Designing a minibinder against a DUF6894 protein

A glutamate projects from one of the target's helices, placing a negative charge beside a nonpolar patch. The target is a DUF6894 domain-containing protein from Alphaproteobacteria, and the binder is a 64-residue minibinder that meets it with two helices.

Target sequence: MPRFFLHQQTRTSRIDDPEGSDLPDLAAARGEAVRAARQLLAAALLEGVDPQGVGFEISDEWGCNLLYVAFRDVLPPSFCDPPVGTAW

Starting binder sequence: QEEKLKEKMSNFLISINRKVAKIAKEIKEEEKKNGKGSKEAKELRKTARYLTQFAILIAKEALQ

Computed backbone of the complex, before any changes:
């Protein structure tokens, strides 16, 4: 079973995932990142903290970056206003 | 303004540490009840890991 590492990062800082997770594929790793991001955002919101620019960088066991999941993109669509005057 | 932001950050870090401590107790209870291979205990460990990393990341941002 492949191992994926969910590193947390901002524009200026990064904390590597020291252990990783054994998951069947990248879609499963993205699902875990989305679920985790929602939990972390909930913790921040309870204290009035806005962790701007935070996301998970998902890499494989060789260090190849595969996918980025921004925390602000894991919210329900109604929290993310579409750009004014543009189609989806 | 700056002092209120530092106090808010300190309260956030304390809150995260308390959450992680509670999860550690839940893991112990789950493993006593259902064994060390428990799926719930593994998920709780992942949550605690992500919370700890999140606290470290936010602390690093505050020092910049």

All structures and outcomes here come from computational prediction, not measurement. Each candidate carries mutations in the binder and is compared with the template, meaning the best design so far, initially the starting binder.

What happens when candidate 1 combines K19V, R49H and Y50T?

Prediction: The set is computed to be strongly unfavorable, leaving no reliable binding pose. In the template, Lys19 touches target Ala43, Arg49 forms salt bridges with target Asp17 and Glu19, and Tyr50 lies against target Leu6, Ala36, Leu40 and Phe56 while hydrogen bonding to Glu32, the helical glutamate. Shorter side chains probably cannot reach these partners, though no single mutation can be blamed.

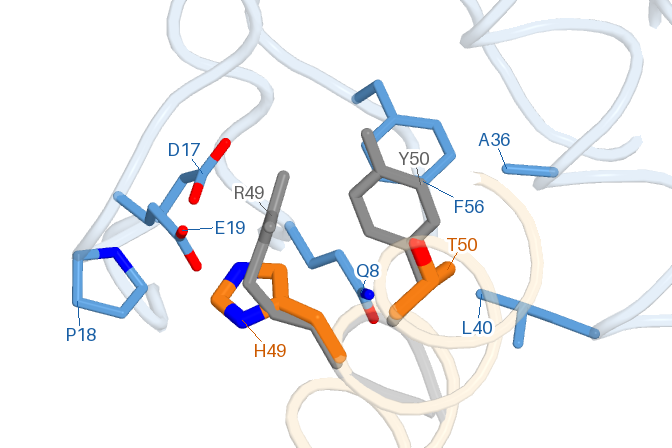
Y50T and R49H are overlaid on the template pose, with old side chains gray, new ones orange and target residues, including Asp17, Glu19 and Leu40, blue. Each close-up shows one of several predicted models, with close polar atoms joined by dashes; some don't hold up in repeat predictions, and the text doesn't count them.

How does candidate 2 fare with Y50D, L51F and E61D?

Prediction: These mutations are predicted to be highly deleterious, and the binder's placement becomes uncertain. Binder Leu51 originally touches target Leu40, and Glu61 hydrogen bonds to target Thr10, Thr12 and Ser13. A plausible problem is binder Asp50, which replaces an aromatic ring with a negative charge near target Glu32.

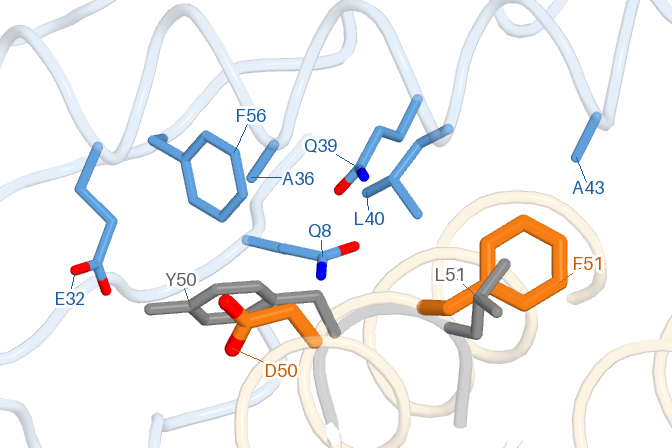
Y50D and L51F are overlaid on the template pose near target Glu32, Ala36 and Leu40.

What do Y50E and Q53I do in candidate 3?

Prediction: The pair is computed to be very unfavorable, with no dependable complex. Binder Gln53 rests against target Ile15, a reasonable neighbor for isoleucine. Suspicion therefore falls on binder Glu50, whose charge would suit neither the nonpolar patch nor target Glu32.

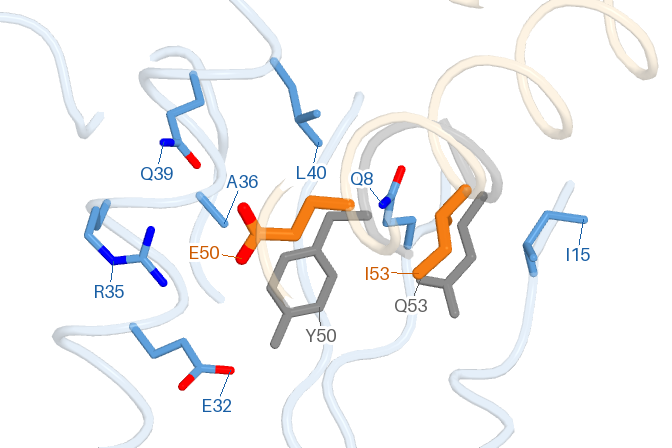
Y50E and Q53I are superimposed on the template pose beside target Ile15, Glu32 and Leu40.

Candidate 4 carries L57Q and I58F. What follows?

Prediction: A large deleterious effect is predicted, and no convincing pose remains. Binder Leu57 nestles among target Gln8 to Thr10, Ser13 to Ile15 and Val54, while binder Ile58 meets target Pro51. Glutamine may be too polar for that enclosed position, and phenylalanine may crowd its neighbors.

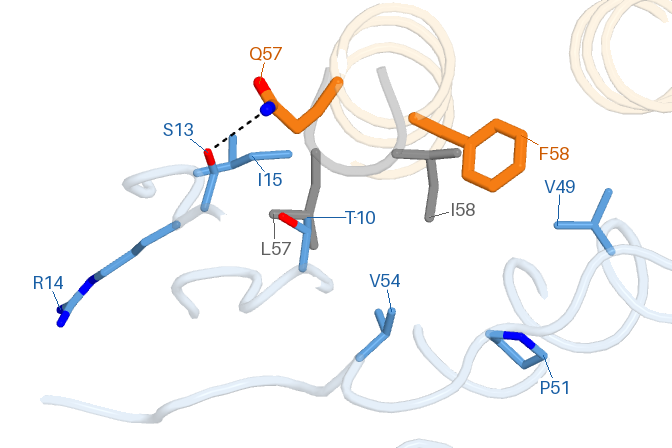
L57Q and I58F appear with target Thr10, Ile15, Pro51 and Val54.

How do K46Y and T47G affect candidate 5?

Prediction: Together they are computed to be strongly unfavorable, with the binding mode unresolved. Tyrosine cannot reproduce the salt bridge from binder Lys46 to target Glu32. Binder Thr47 only grazes target Gln39, but glycine there could destabilize the second helix.

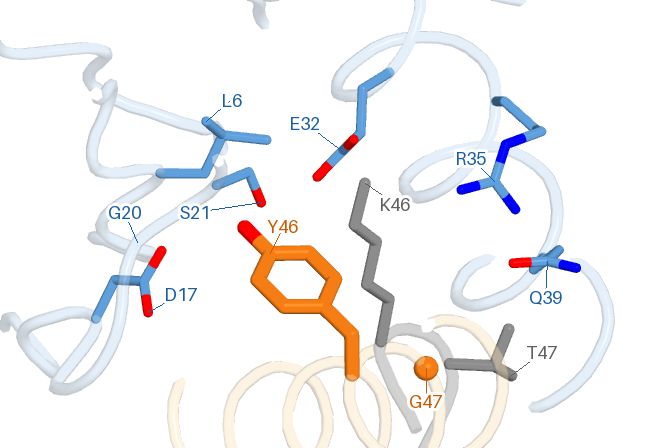
K46Y and T47G are laid onto the template pose near target Ser21, Glu32 and Gln39.

What is the effect of L51Y and I58M in candidate 6?

Prediction: This pair is predicted to be beneficial. Binder Tyr51 keeps leucine's contact with target Leu40, and binder Met58 reaches target Val54 as well as Pro51. Fuller coverage of this nonpolar surface may outweigh the loss of hydrogen bonds to target Gly20, Glu47 and Gly48. Both mutations pass into the new template.

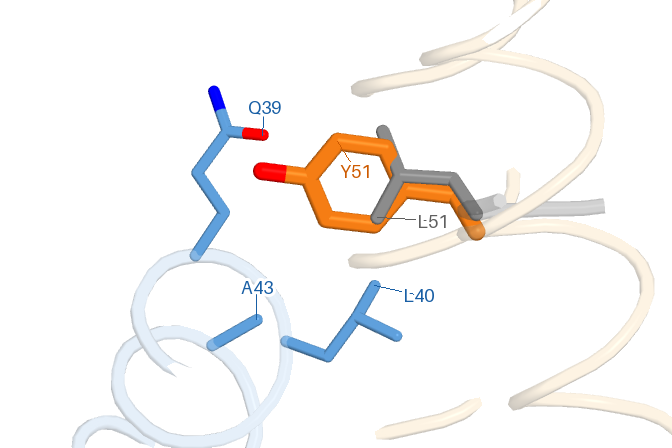
L51Y is shown beside target Gln39, Leu40 and Ala43.

Where do N11Y and F54S leave candidate 7?

Prediction: The result is computed to be highly unfavorable, without a trustworthy pose. Binder Asn11 hardly reaches target Glu47, whereas binder Phe54 sits among target Leu40, Ala44, Pro51, Val54 and Phe71. A small, polar serine would leave that hydrophobic pocket unfilled, which seems the likelier cause.

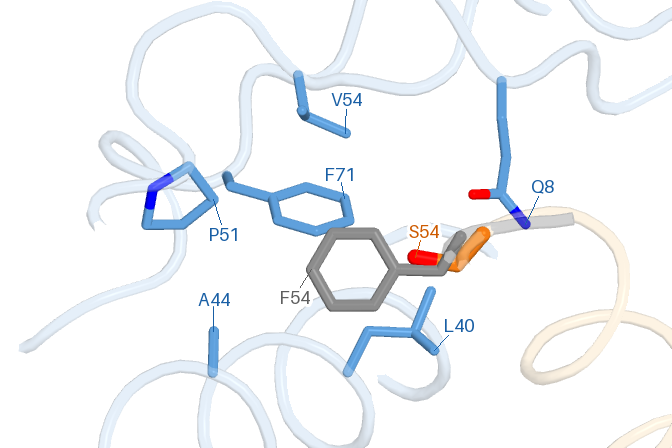
F54S is shown among target Leu40, Ala44, Pro51 and Phe71.

Candidate 8 introduces F12L, K22S and Q53L. How does it compare?

Prediction: The combination is computed to be favorable. Binder Leu12 retains phenylalanine's contacts with target Ala43, Ala44, Glu47 and Val49, and binder position 22 has no lasting contact before or after. Binder Leu53 extends beyond target Ile15 to Asp17 and Pro18. That broader packing could explain the gain, although it is not tested alone. This candidate becomes the template.

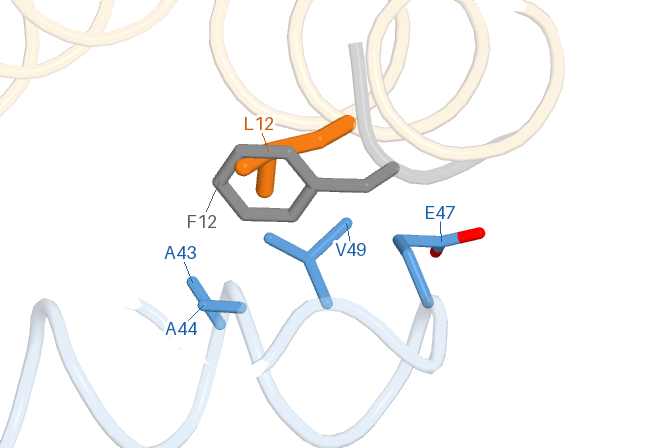
F12L is shown against target Ala43, Ala44, Glu47 and Val49.

What comes of K8N and M9L in candidate 9?

Prediction: They are predicted to be neutral, so the template stays. Binder Asn8 keeps lysine's contact with target Gly48, hydrogen bonds to its backbone and also touches target Glu47. Binder Leu9, like methionine, merely brushes target Val49. Extra contacts at this edge apparently add little.

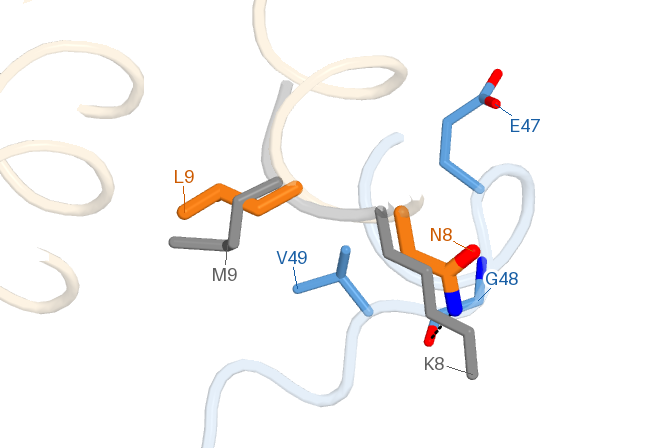
K8N and M9L appear alongside target Glu47, Gly48 and Val49.

What if candidate 10 combines K8N, M9L and Y50R?

Prediction: A neutral effect is predicted, and nothing is carried forward. Binder Asn8 and Leu9 behave as in candidate 9. Binder Arg50 gives up tyrosine's contact with target Leu6 but still meets Ala36, hydrogen bonds to Gln8 and Ser21, and now forms a salt bridge with Glu32. Its long stem and positive tip seem able to substitute for the ring and hydroxyl.

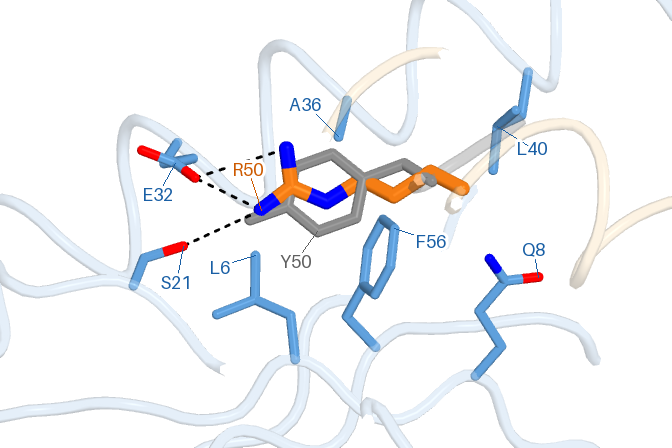
Y50R is shown with target Leu6, Ser21, Glu32 and Ala36.

How does candidate 11 respond to K46R and E61H?

Prediction: The pair is computed to make little difference and is not kept. Binder Arg46 preserves the salt bridge to target Glu32 and also touches Ser21. Binder His61 loses glutamate's hydrogen bonds to target Thr10, Thr12 and Ser13, suggesting that these are dispensable or that the arginine compensates.

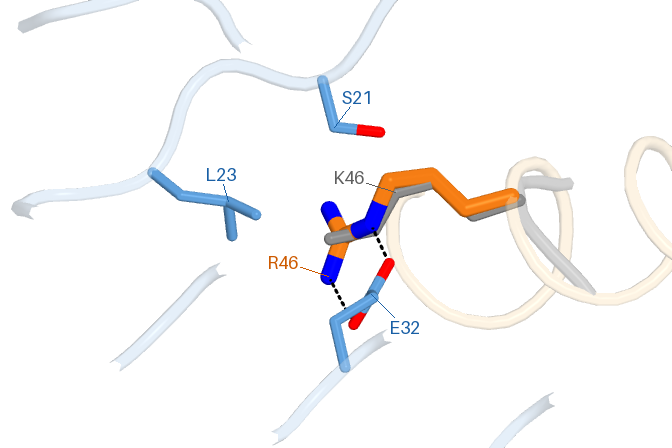
K46R is shown near target Ser21, Leu23 and Glu32.

Candidate 12 pairs L12F with Y50M. What is the outcome?

Prediction: The mutations are predicted to be strongly deleterious. Binder Phe12 touches the same residues as leucine and is present in earlier templates, which points toward position 50. Binder Met50 meets target Ala36 and Leu40 but lacks tyrosine's hydrogen bonds to Ser21 and Glu32. The salt bridges from binder Lys46 to target Glu32 and from binder Arg49 to target Asp17 also disappear, so a polar tip may help organize this region.

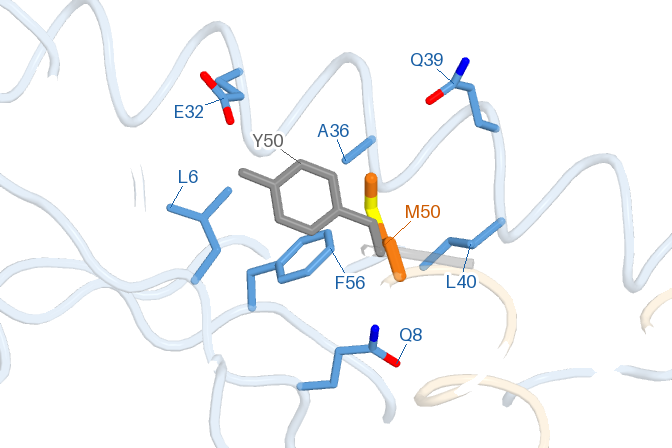
Y50M appears among target Glu32, Ala36, Leu40 and Phe56.

What do L12N and R49S mean for candidate 13?

Prediction: They are computed to be very unfavorable, and no credible pose emerges. Binder Asn12 would bring a polar amide to leucine's place beside target Ala43, Ala44 and Val49. Binder Ser49 lacks arginine's reach and charge for target Asp17 and Glu19. Either loss could be responsible.

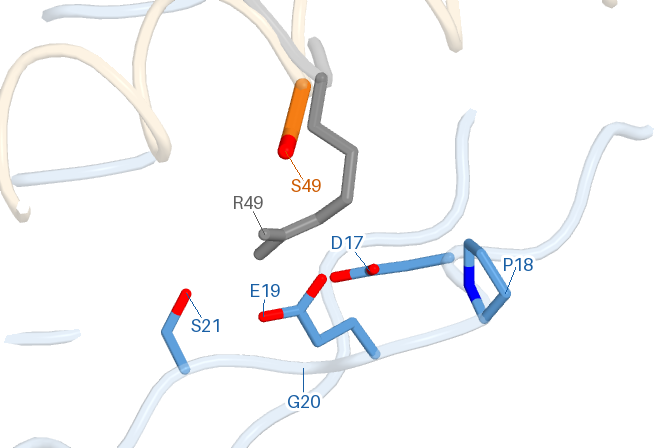
R49S is overlaid on the template pose beside target Asp17, Glu19 and Ser21.

How does candidate 14 perform with K6M, Y51F and E61D?

Prediction: The set is predicted to be neutral, leaving the template unchanged. Binder position 6 makes no steady contact either way. Binder Phe51 meets target Gln39 and Leu40 as tyrosine does, so the hydroxyl appears unnecessary. The shorter binder Asp61 still hydrogen bonds to target Thr10 and Thr12, though not to Ser13.

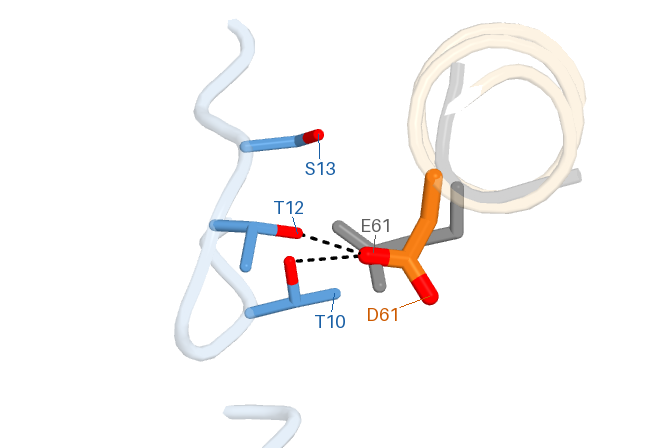
E61D is shown with target Thr10, Thr12 and Ser13.

What results from K8N, Y50R and I56Q in candidate 15?

Prediction: No appreciable change is computed, and the template stands. Binder Asn8 again bonds to the backbone of target Gly48, and binder Arg50 pairs with target Glu32. Binder Gln56 leans on target Ile15 just as isoleucine does, suggesting that this position accepts a polar side chain.

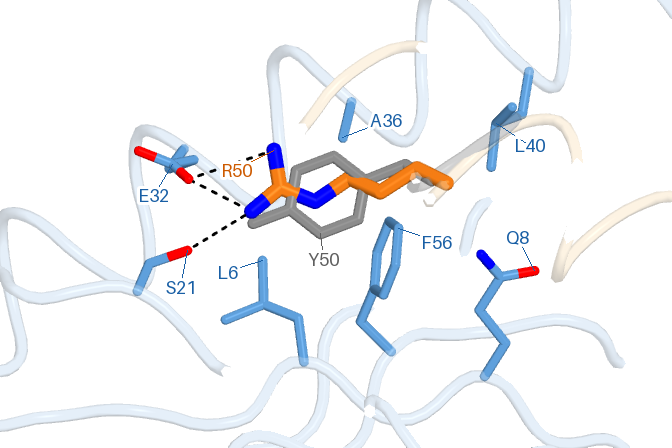
Y50R appears beside target Gln8, Ser21 and Glu32.

Candidate 16 has F54L and L57T. How does it fare?

Prediction: This pair is predicted to be severely deleterious, with no reliable placement. Binder Phe54 normally fills the space among target Leu40, Ala44, Pro51 and Phe71, while binder Leu57 lies against target Gln8, Thr10 and Ile15. Both replacements are smaller and probably leave gaps, though their separate costs are unknown.

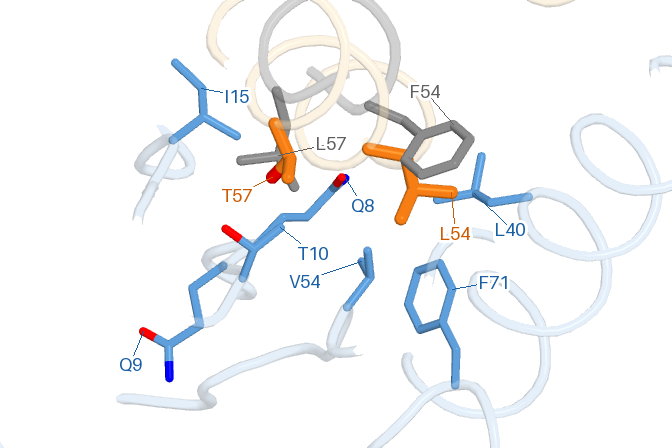
F54L and L57T are laid onto the template pose near target Gln8, Ile15, Leu40 and Phe71.

What happens with M9L, Y50R and I56Q in candidate 17?

Prediction: These are predicted to be neutral and are not adopted. Binder Leu9 skims target Val49, binder Arg50 replaces tyrosine's hydrogen bond to target Glu32 with a salt bridge, and binder Gln56 stays against target Ile15. The resemblance to candidate 15 suggests that K8N and M9L matter little.

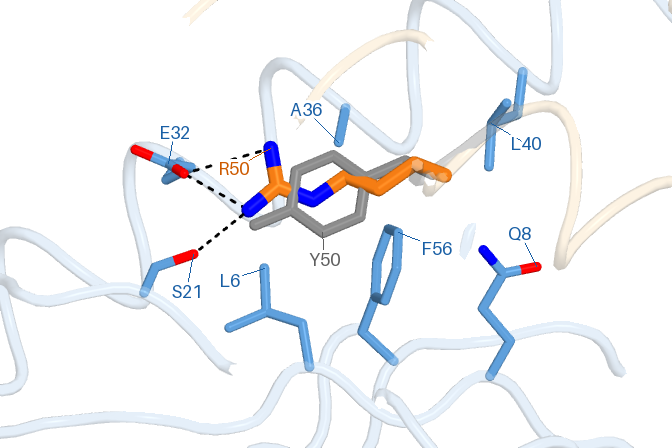
Y50R is drawn with target Ser21, Glu32 and Ala36.

The best design overall is candidate 8, which carries F12L, K22S, L51Y, Q53L and I58M and is computed to be far more favorable than the starting binder.

Final binder sequence: QEEKLKEKMSNLLISINRKVASIAKEIKEEEKKNGKGSKEAKELRKTARYYTLFAILMAKEALQ

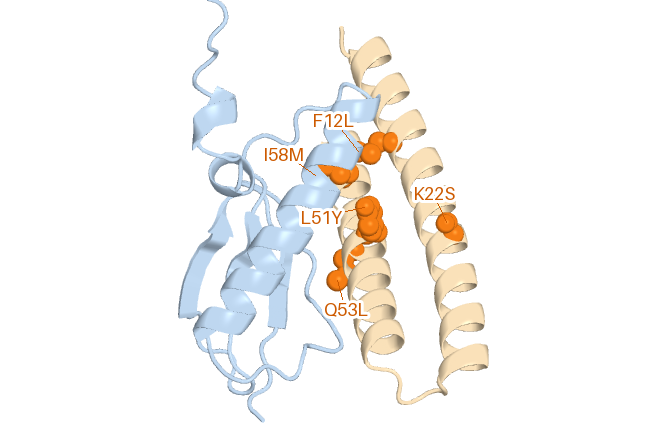
The final complex has the target in pale blue and the binder in pale orange, with side chains that differ from the start as orange spheres.

The predictions favor an interface carried mainly by the binder's second helix, although grouped mutations make individual roles inferences. They favor a large aromatic at position 54 for the pocket by target Leu40 and Phe71, and leucine at 57 beside target Ile15. Positive side chains at binder positions 46 and 49 complement target Glu32, Asp17 and Glu19. Binder position 50 suits tyrosine or arginine, which combine packing with polar bonds to target Ser21 and Glu32.

Around this core, the favored binder has leucines at 12 and 53, an aromatic at 51 and methionine at 58, while positions 8, 9, 56 and 61 tolerate the replacements tried. The predictions argue against short, acidic or purely nonpolar residues at 50, removing the positive charges at 46 and 49, glycine within the second helix, and smaller or more polar residues at 54 and 57.